User: What surface does this binder cover on the antibiotic biosynthesis monooxygenase from Mucilaginibacter? The binder is a 66-residue minibinder.

Target: MSISVVASLECRRDAGNVLSAELRKLVIASQKEDGCINCQVYQSQDQPSHFFIEEEWADDAMLKKHRQTRHYKYFTHILPALLNHPADVKVHKRLN

Starting binder: MVRLEIKLISNGKLTDVPLSDFSEEELEEIEDYAREGREYLSDEDLEEVITYVFLKGKLYQVRAFF

Predicted complex (target, then binder):
Amino acid sequence: MSISVVASLECRRDAGNVLSAELRKLVIASQKEDGCINCQVYQSQDQPSHFFIEEEWADDAMLKKHRQTRHYKYFTHILPALLNHPADVKVHKRLN
Amino acid sequence: MVRLEIKLISNGKLTDVPLSDFSEEELEEIEDYAREGREYLSDEDLEEVITYVFLKGKLYQVRAFF
Repeated sequence: MSISVVASLECRRDAGNVLSAELRKLVIASQKEDGCINCQVYQSQDQPSHFFIEEEWADDAMLKKHRQTRHYKYFTHILPALLNHPADVKVHKRLN
Repeated sequence: MVRLEIKLISNGKLTDVPLSDFSEEELEEIEDYAREGREYLSDEDLEEVITYVFLKGKLYQVRAFF
């Protein structure tokens, strides 16, 4: 059963270009991992400071491995400086 | 000895900031933060770490050279 992860991010003033670039790097690296079914990032057109990450992983083990990668750890290390508050991350089972 | 280059990120631009704008304690915290980030880089990228800090309402890009 695949696992869906949805993350909502609100960047600080002046952080949008940096966050966008770092998200693109994260997506590229994540798409190369075993078990990554989908990884996409979005920026809200209405609220440009708001970003959204949509991921799908083959199972819990693959998601756990993802969170142990160097590229994930680096991203989570730099992220707090770029956000107004901690990211909102929700993990789901896909029902269809 | 770690060498730091710090730039202010404002209005879509990066501007050089002299290290004298920061207290000794702030510079030590910045260096420690960059050193933590270094642990997640591959062996090929160990000479330079780019990280970000938010201090006193301002966002900075930090380049640390080891």

Expert: It covers the target's helical stretch from Arg70 to Leu82, the loop from Arg12 to Asp14, and the helix just after that loop. All structures and shifts in binding here come from computation, not measurement. Each variant changes the binder and is compared with the template, the best design so far.

User: Does tyrosine in place of Gly37, with methionine in place of Leu59, hurt binding?

Expert: Yes, predicted binding falls sharply. In the template, helix residue Gly37 makes a backbone hydrogen bond to the target's His77, and Leu59, on the fourth strand, rests against the target's Ala15, Ala81 and Leu82. The variant has no reliable pose, so crowding by tyrosine is only a guess.

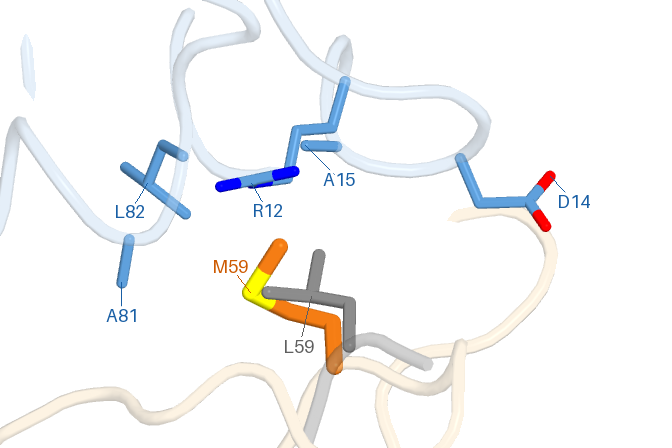
Methionine (orange) in place of Leu59 (gray), with the target's Ala15, Ala81 and Leu82 in blue. The close-ups each come from a single predicted structure, whose polar contacts are dashed; the description keeps to bonds found in a majority of the models.

User: Does a variant with phenylalanine in place of Tyr33, glutamine in place of Phe54 and valine in place of Leu59 bind less well?

Expert: Yes, far less well in the prediction. Helix position 33 loses its hydrogen bond to the backbone of the target's His77. Gln54, on the third strand, keeps its contacts and adds a hydrogen bond to the target's Arg12. Val59 trades leucine's nonpolar partners for that arginine, which may be costly.

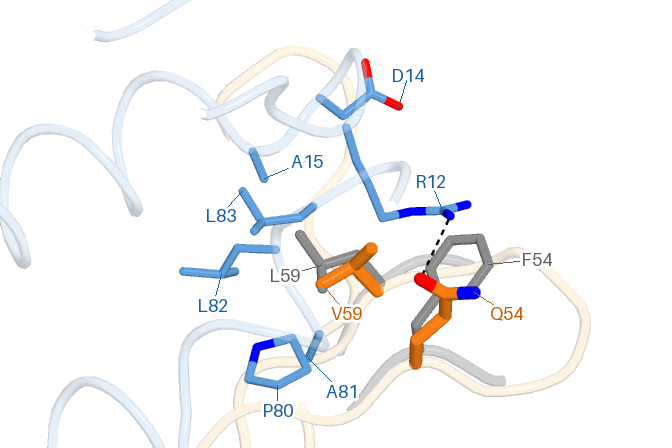
Val59 and Gln54 near the target's Arg12, Ala81 and Leu82.

User: How is recognition altered by glutamine in place of both Asn11 and Leu59, and methionine in place of Ile50?

Expert: Predicted recognition worsens. Loop position 11 keeps its backbone hydrogen bond to the target's Asp14, but position 50, on the third strand, loses its own to the target's Tyr74. Polar Gln59 leaves the nonpolar patch for the target's Arg12 and Arg13.

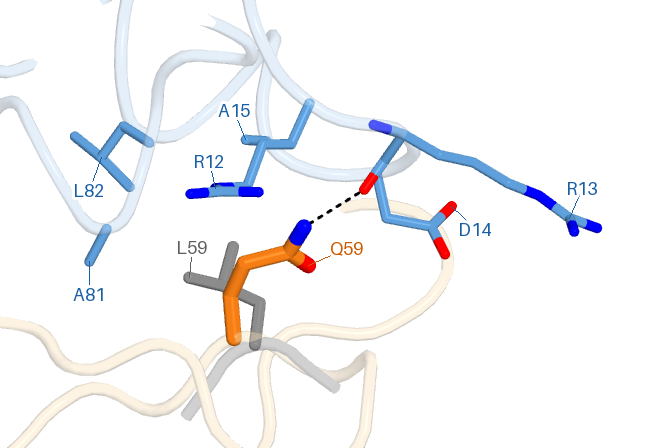
Gln59 near the target's Arg12, Arg13 and Leu82.

User: Does tyrosine in place of Ile9, with asparagine in place of Thr51, hurt?

Expert: Yes, modelled binding weakens. Position 9, on the first strand, shifts from the target's Asp14 to its Val18, while strand position 51 stays marginal. These contacts don't explain the loss.

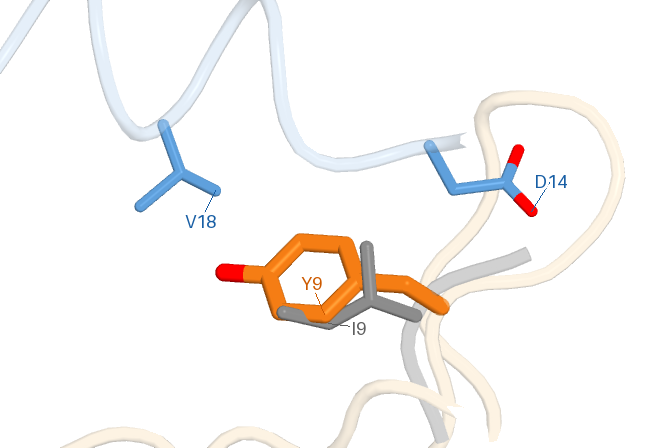
Tyr9 with the target's Asp14 and Val18.

User: Is binding weaker with asparagine in place of Glu36, phenylalanine in place of Tyr40 and leucine in place of Phe54?

Expert: Yes, it is predicted to be much weaker. Helix positions 36 and 40 keep their contacts. Leu54 still meets the target's Arg12 but loses its Ala81, perhaps because it lacks a broad ring.

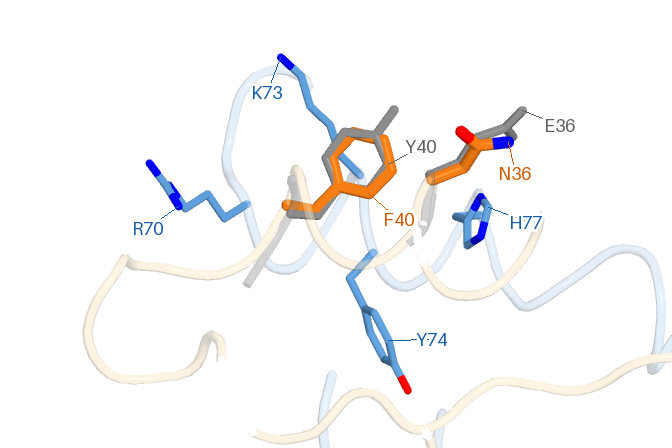
Phe40 and Asn36 near the target's Lys73, Tyr74 and His77.

User: How does histidine in place of Tyr33, with leucine in place of Val49, alter recognition?

Expert: Predicted recognition improves, and this becomes the template. His33 stays against the target's His77 but gives up tyrosine's hydrogen bonds. On the third strand, Leu49 reaches the target's Tyr74, where the shorter valine has no steady contact. The binder's Leu41 also gains the target's Arg70 and Lys73. Added packing plausibly outweighs the lost bonds.

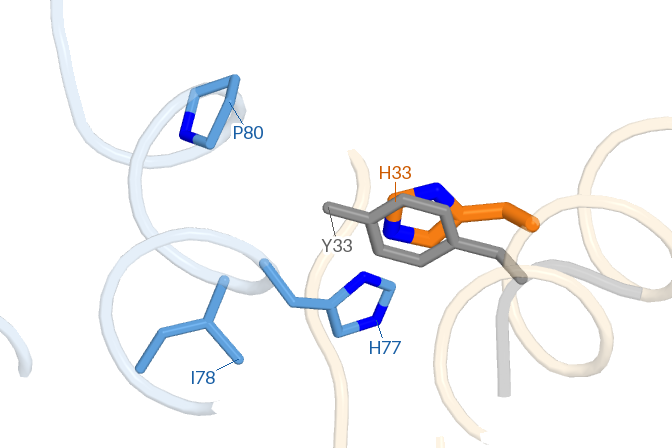
His33 by the target's His77 and Ile78.

User: Does valine in place of Ile9, with isoleucine in place of Leu59, hurt?

Expert: No, computed binding is essentially unchanged, so the template stays. Val9 only grazes the target's Asp14. Ile59 keeps the target's Ala15 and exchanges its Ala81 and Leu82 for Arg12. Retaining leucine's size and nonpolar character may be enough.

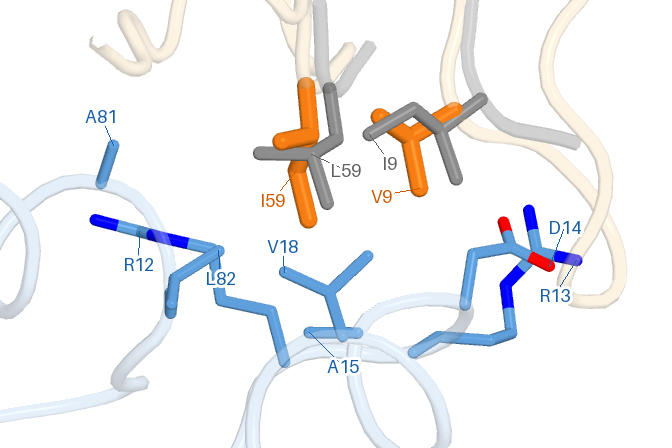
Ile59 and Val9 near the target's Arg12, Asp14 and Ala15.

User: Does the variant with glutamate in place of both Asp43 and Tyr52, and tyrosine in place of Phe54, bind less well?

Expert: Yes, less well by prediction. Loop position 43 keeps its salt bridge to the target's Arg70, and Tyr54 adds contact with the target's Ala81. On the third strand, Tyr52 covers the target's Val18, Ile78 and Leu82. Glutamate loses Ile78 and sits near the target's Glu22, where repulsion is likely.

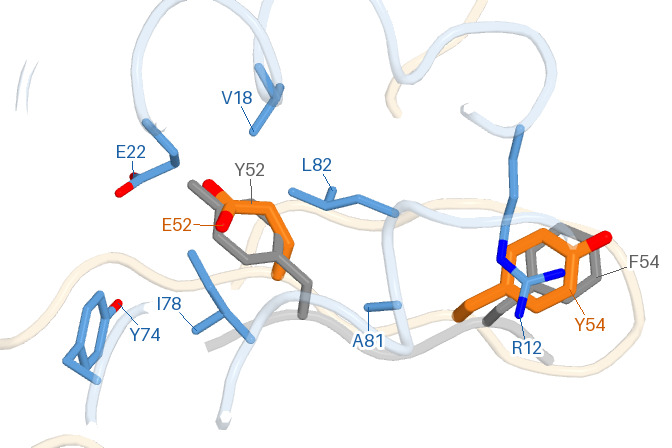
Glu52 and Tyr54 near the target's Val18, Glu22 and Ala81.

User: What happens to recognition with glutamate in place of Asp21, leucine in place of Tyr40 and aspartate in place of Ser42?

Expert: It improves in the prediction, and all three changes enter the template. Leu40 still leans on the target's Lys73 but loses tyrosine's hydrogen bond to its Thr76. Loop residues Glu21 and Asp42 make no steady contact, so the contacts leave the gain unexplained.

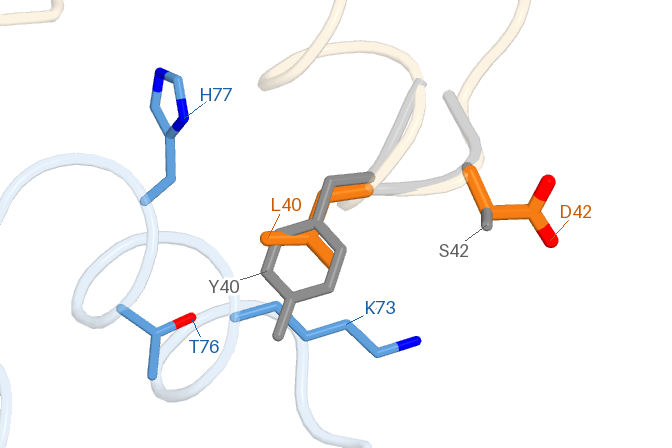
Leu40 and Asp42 near the target's Lys73 and Thr76.

User: Does glycine in place of Asn11, with tyrosine in place of both His33 and Phe54, hurt?

Expert: No, predicted binding holds about level. Glycine can still make the backbone hydrogen bond to the target's Asp14, and Tyr54 keeps phenylalanine's contacts. Tyr33 regains a bond to the backbone of the target's His77, without evident benefit.

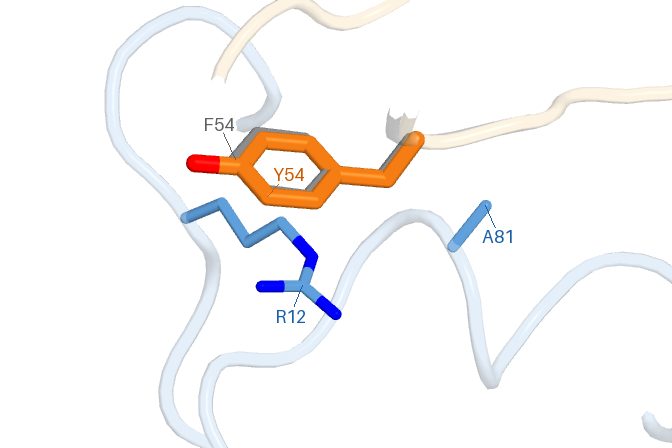
Tyr54 with the target's Arg12 and Ala81.

User: Is binding weaker with asparagine in place of His33 and valine in place of Ile50?

Expert: No, it is modelled as about equal. Asn33 replaces packing on the target's His77 with hydrogen bonds, while the binder's Thr51 loses its bond there. Val50 preserves the backbone bond to the target's Tyr74.

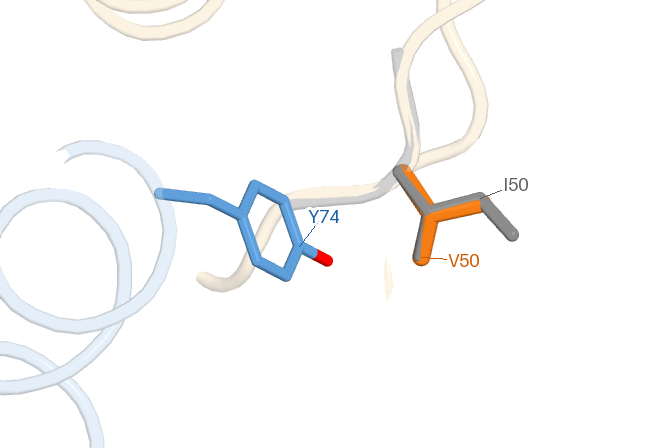
Val50 with the target's Tyr74.

User: How is recognition altered by glutamine in place of Leu40, aspartate in place of Leu41 and methionine in place of Ile50?

Expert: Computed recognition worsens. Leu41, in the helix, lies against the target's Arg70, Lys73 and Tyr74, and aspartate trades all that for a salt bridge to Arg70. Gln40 only brushes the target, while Met50 keeps its backbone bond. Charge pairing seems a poor substitute for covering the carbon-rich parts of these side chains.

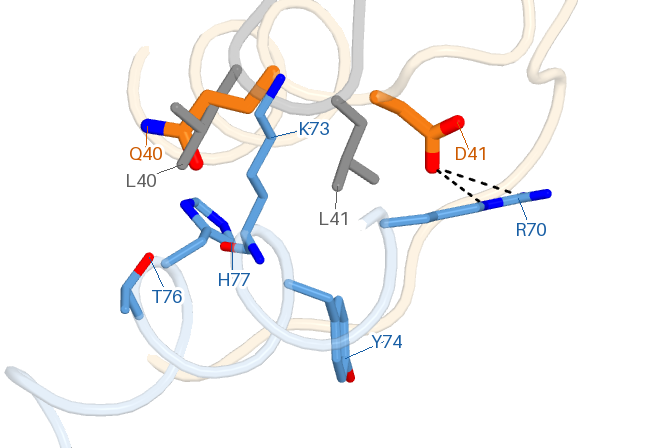
Asp41 and Gln40 near the target's Arg70, Lys73 and Tyr74.

User: Does tyrosine in place of both His33 and Phe54, with lysine in place of Glu36, hurt?

Expert: No, little difference is predicted. Both tyrosines keep their predecessors' packing, and Tyr33 again bonds to the backbone of the target's His77. Glu36 hardly meets that histidine and Lys36 has no steady contact, which may be why the charge reversal is tolerated.

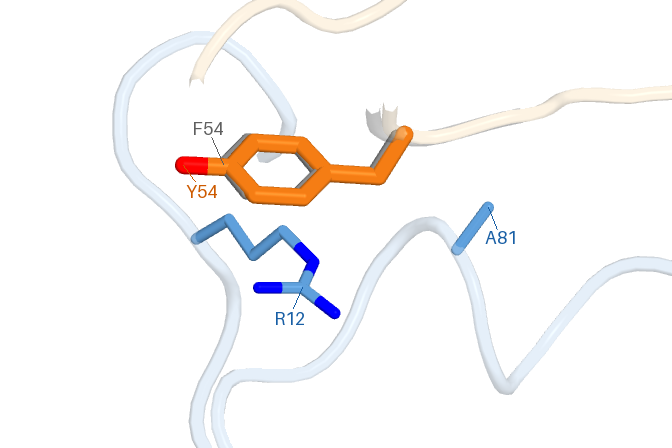
Tyr54 beside the target's Arg12 and Ala81.

User: Does the variant with asparagine in place of Ser10 and tyrosine in place of Leu41 bind less well?

Expert: Yes, weaker binding is expected. Strand position 10 stays peripheral. Tyr41 keeps the target's Tyr74 and makes a backbone bond to its Arg70, but loses packing on Arg70 and Lys73. The binder's Asp43 also loses its salt bridge, suggesting the ring fits poorly.

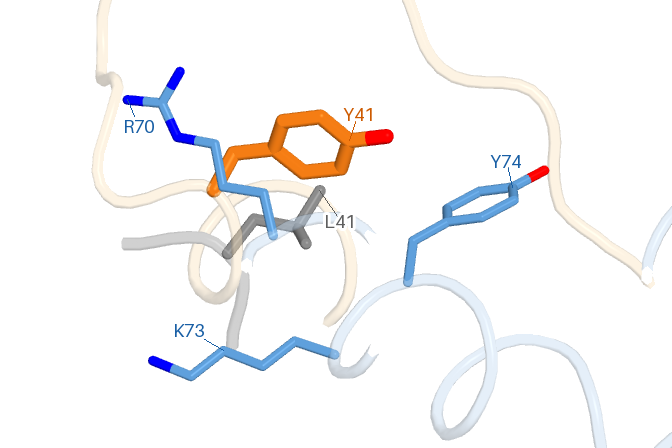
Tyr41 with the target's Arg70, Lys73 and Tyr74.

User: How does tyrosine in place of Leu49, with serine in place of Thr51, alter recognition?

Expert: Predicted recognition is about the same. Tyr49 keeps the target's Tyr74 and adds packing and a hydrogen bond with its His77. Ser51 loses threonine's bond to that histidine, so the effects may cancel.

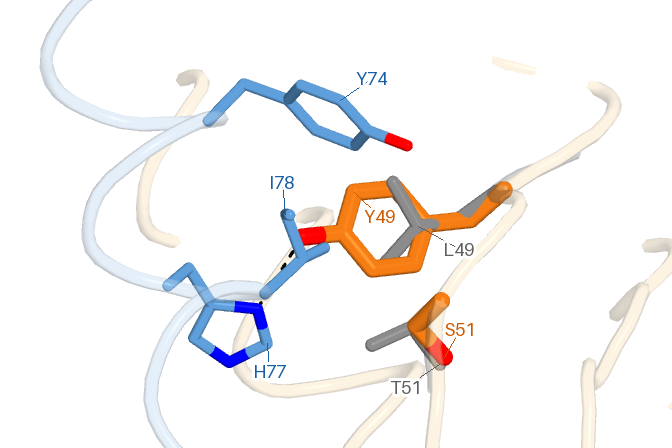
Tyr49 and Ser51 near the target's Tyr74, His77 and Ile78.

User: Do methionine in place of Leu40, asparagine in place of Leu41 and histidine in place of Leu49 hurt?

Expert: Yes, modelled binding drops steeply. Met40 moves from the target's Lys73 to its His77, while Asn41 and His49 rest only on its Tyr74. New hydrogen bonds to His77 apparently cannot repay the lost packing on Arg70 and Lys73.

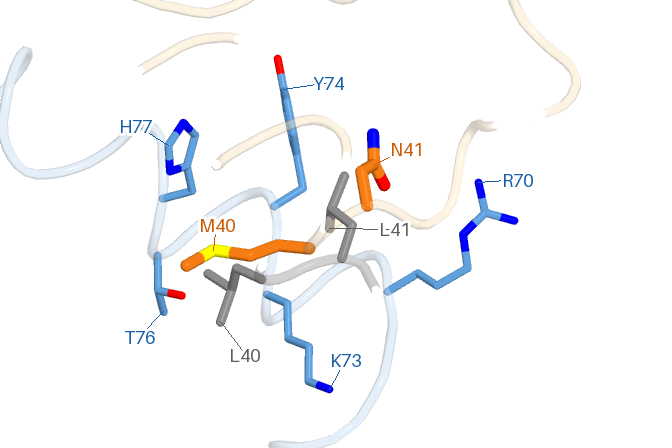
Asn41 and Met40 near the target's Lys73, Tyr74 and His77.

User: Is binding weaker with glutamate in place of Leu41 and methionine in place of Leu59?

Expert: Yes, far weaker in the prediction. Glu41 keeps only the target's Tyr74 and forms no salt bridge, and the binder's Leu40 loses the target's Lys73. Met59 swaps the target's Ala81 for its Arg12. Either change could be responsible.

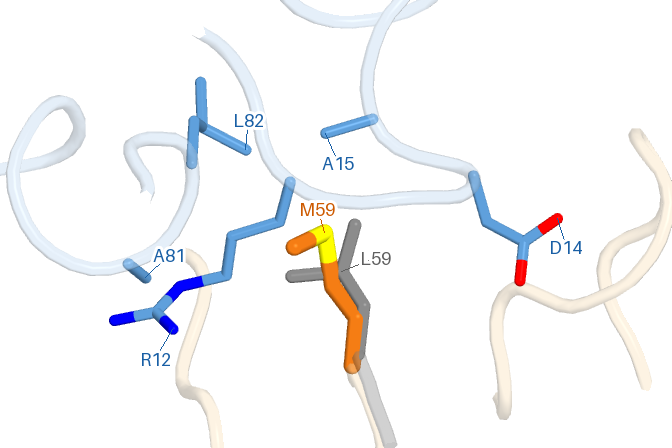
Met59 near the target's Arg12, Ala15 and Leu82.

User: How is recognition altered by glutamine in place of Tyr52, aspartate in place of Phe54 and methionine in place of Leu59?

Expert: Predicted recognition is far worse, and no dependable pose emerges. The original residues together cover the target's Ala15, Val18, Ile78, Ala81 and Leu82. Replacing both rings with polar groups probably leaves that patch poorly matched.

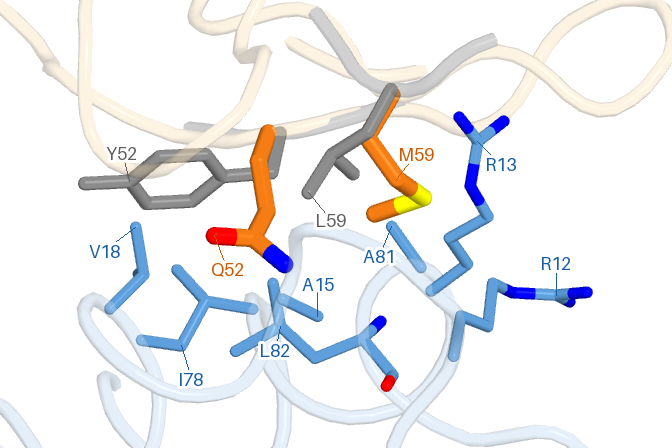
Gln52 and Met59, laid onto the template's pose, near the target's Val18, Ile78 and Leu82.

User: Which design is best overall?

Expert: The template carrying Glu21, His33, Leu40, Asp42 and Leu49. It has a confidently modelled interface and is predicted to bind far better than the starting binder.

Final binder: MVRLEIKLISNGKLTDVPLSEFSEEELEEIEDHAREGRELLDDEDLEELITYVFLKGKLYQVRAFF

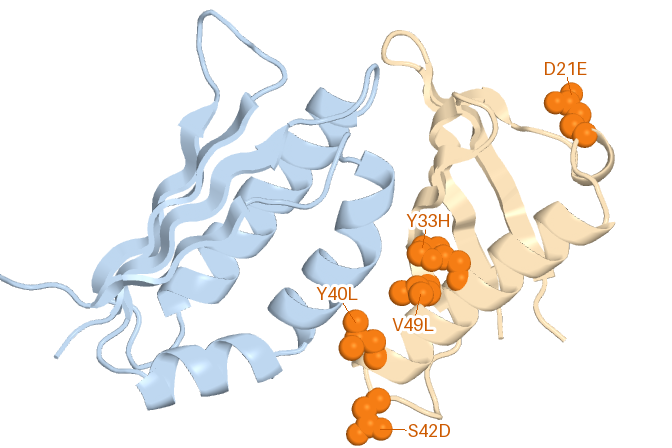
The final complex, with the target pale blue, the binder pale orange and the changed side chains as orange spheres.

User: What does this target want from a binder?

Expert: Changes always come in groups here, so single-position preferences are inferences. The predictions favor nonpolar cover in two places. Against the target's Arg70, Lys73 and Tyr74, they favor leucine at binder positions 40 and 41, and leucine or tyrosine at 49. Over the patch around the target's Val18, Ala81 and Leu82, they favor tyrosine at 52, phenylalanine or tyrosine at 54, and leucine or isoleucine at 59.

Backbone hydrogen bonds from binder positions 11 and 50, with isoleucine or valine at 50, and a salt bridge from Asp43 complete the interface. Position 33 accepts histidine, tyrosine or asparagine against the target's His77.

The predictions argue against polar, acidic or aromatic replacements for the binder's Leu41, losing the rings at 52 and 54, methionine at 50 or 59, and an acid beside the target's Glu22. Extra hydrogen bonds are generally not favored when they cost packing.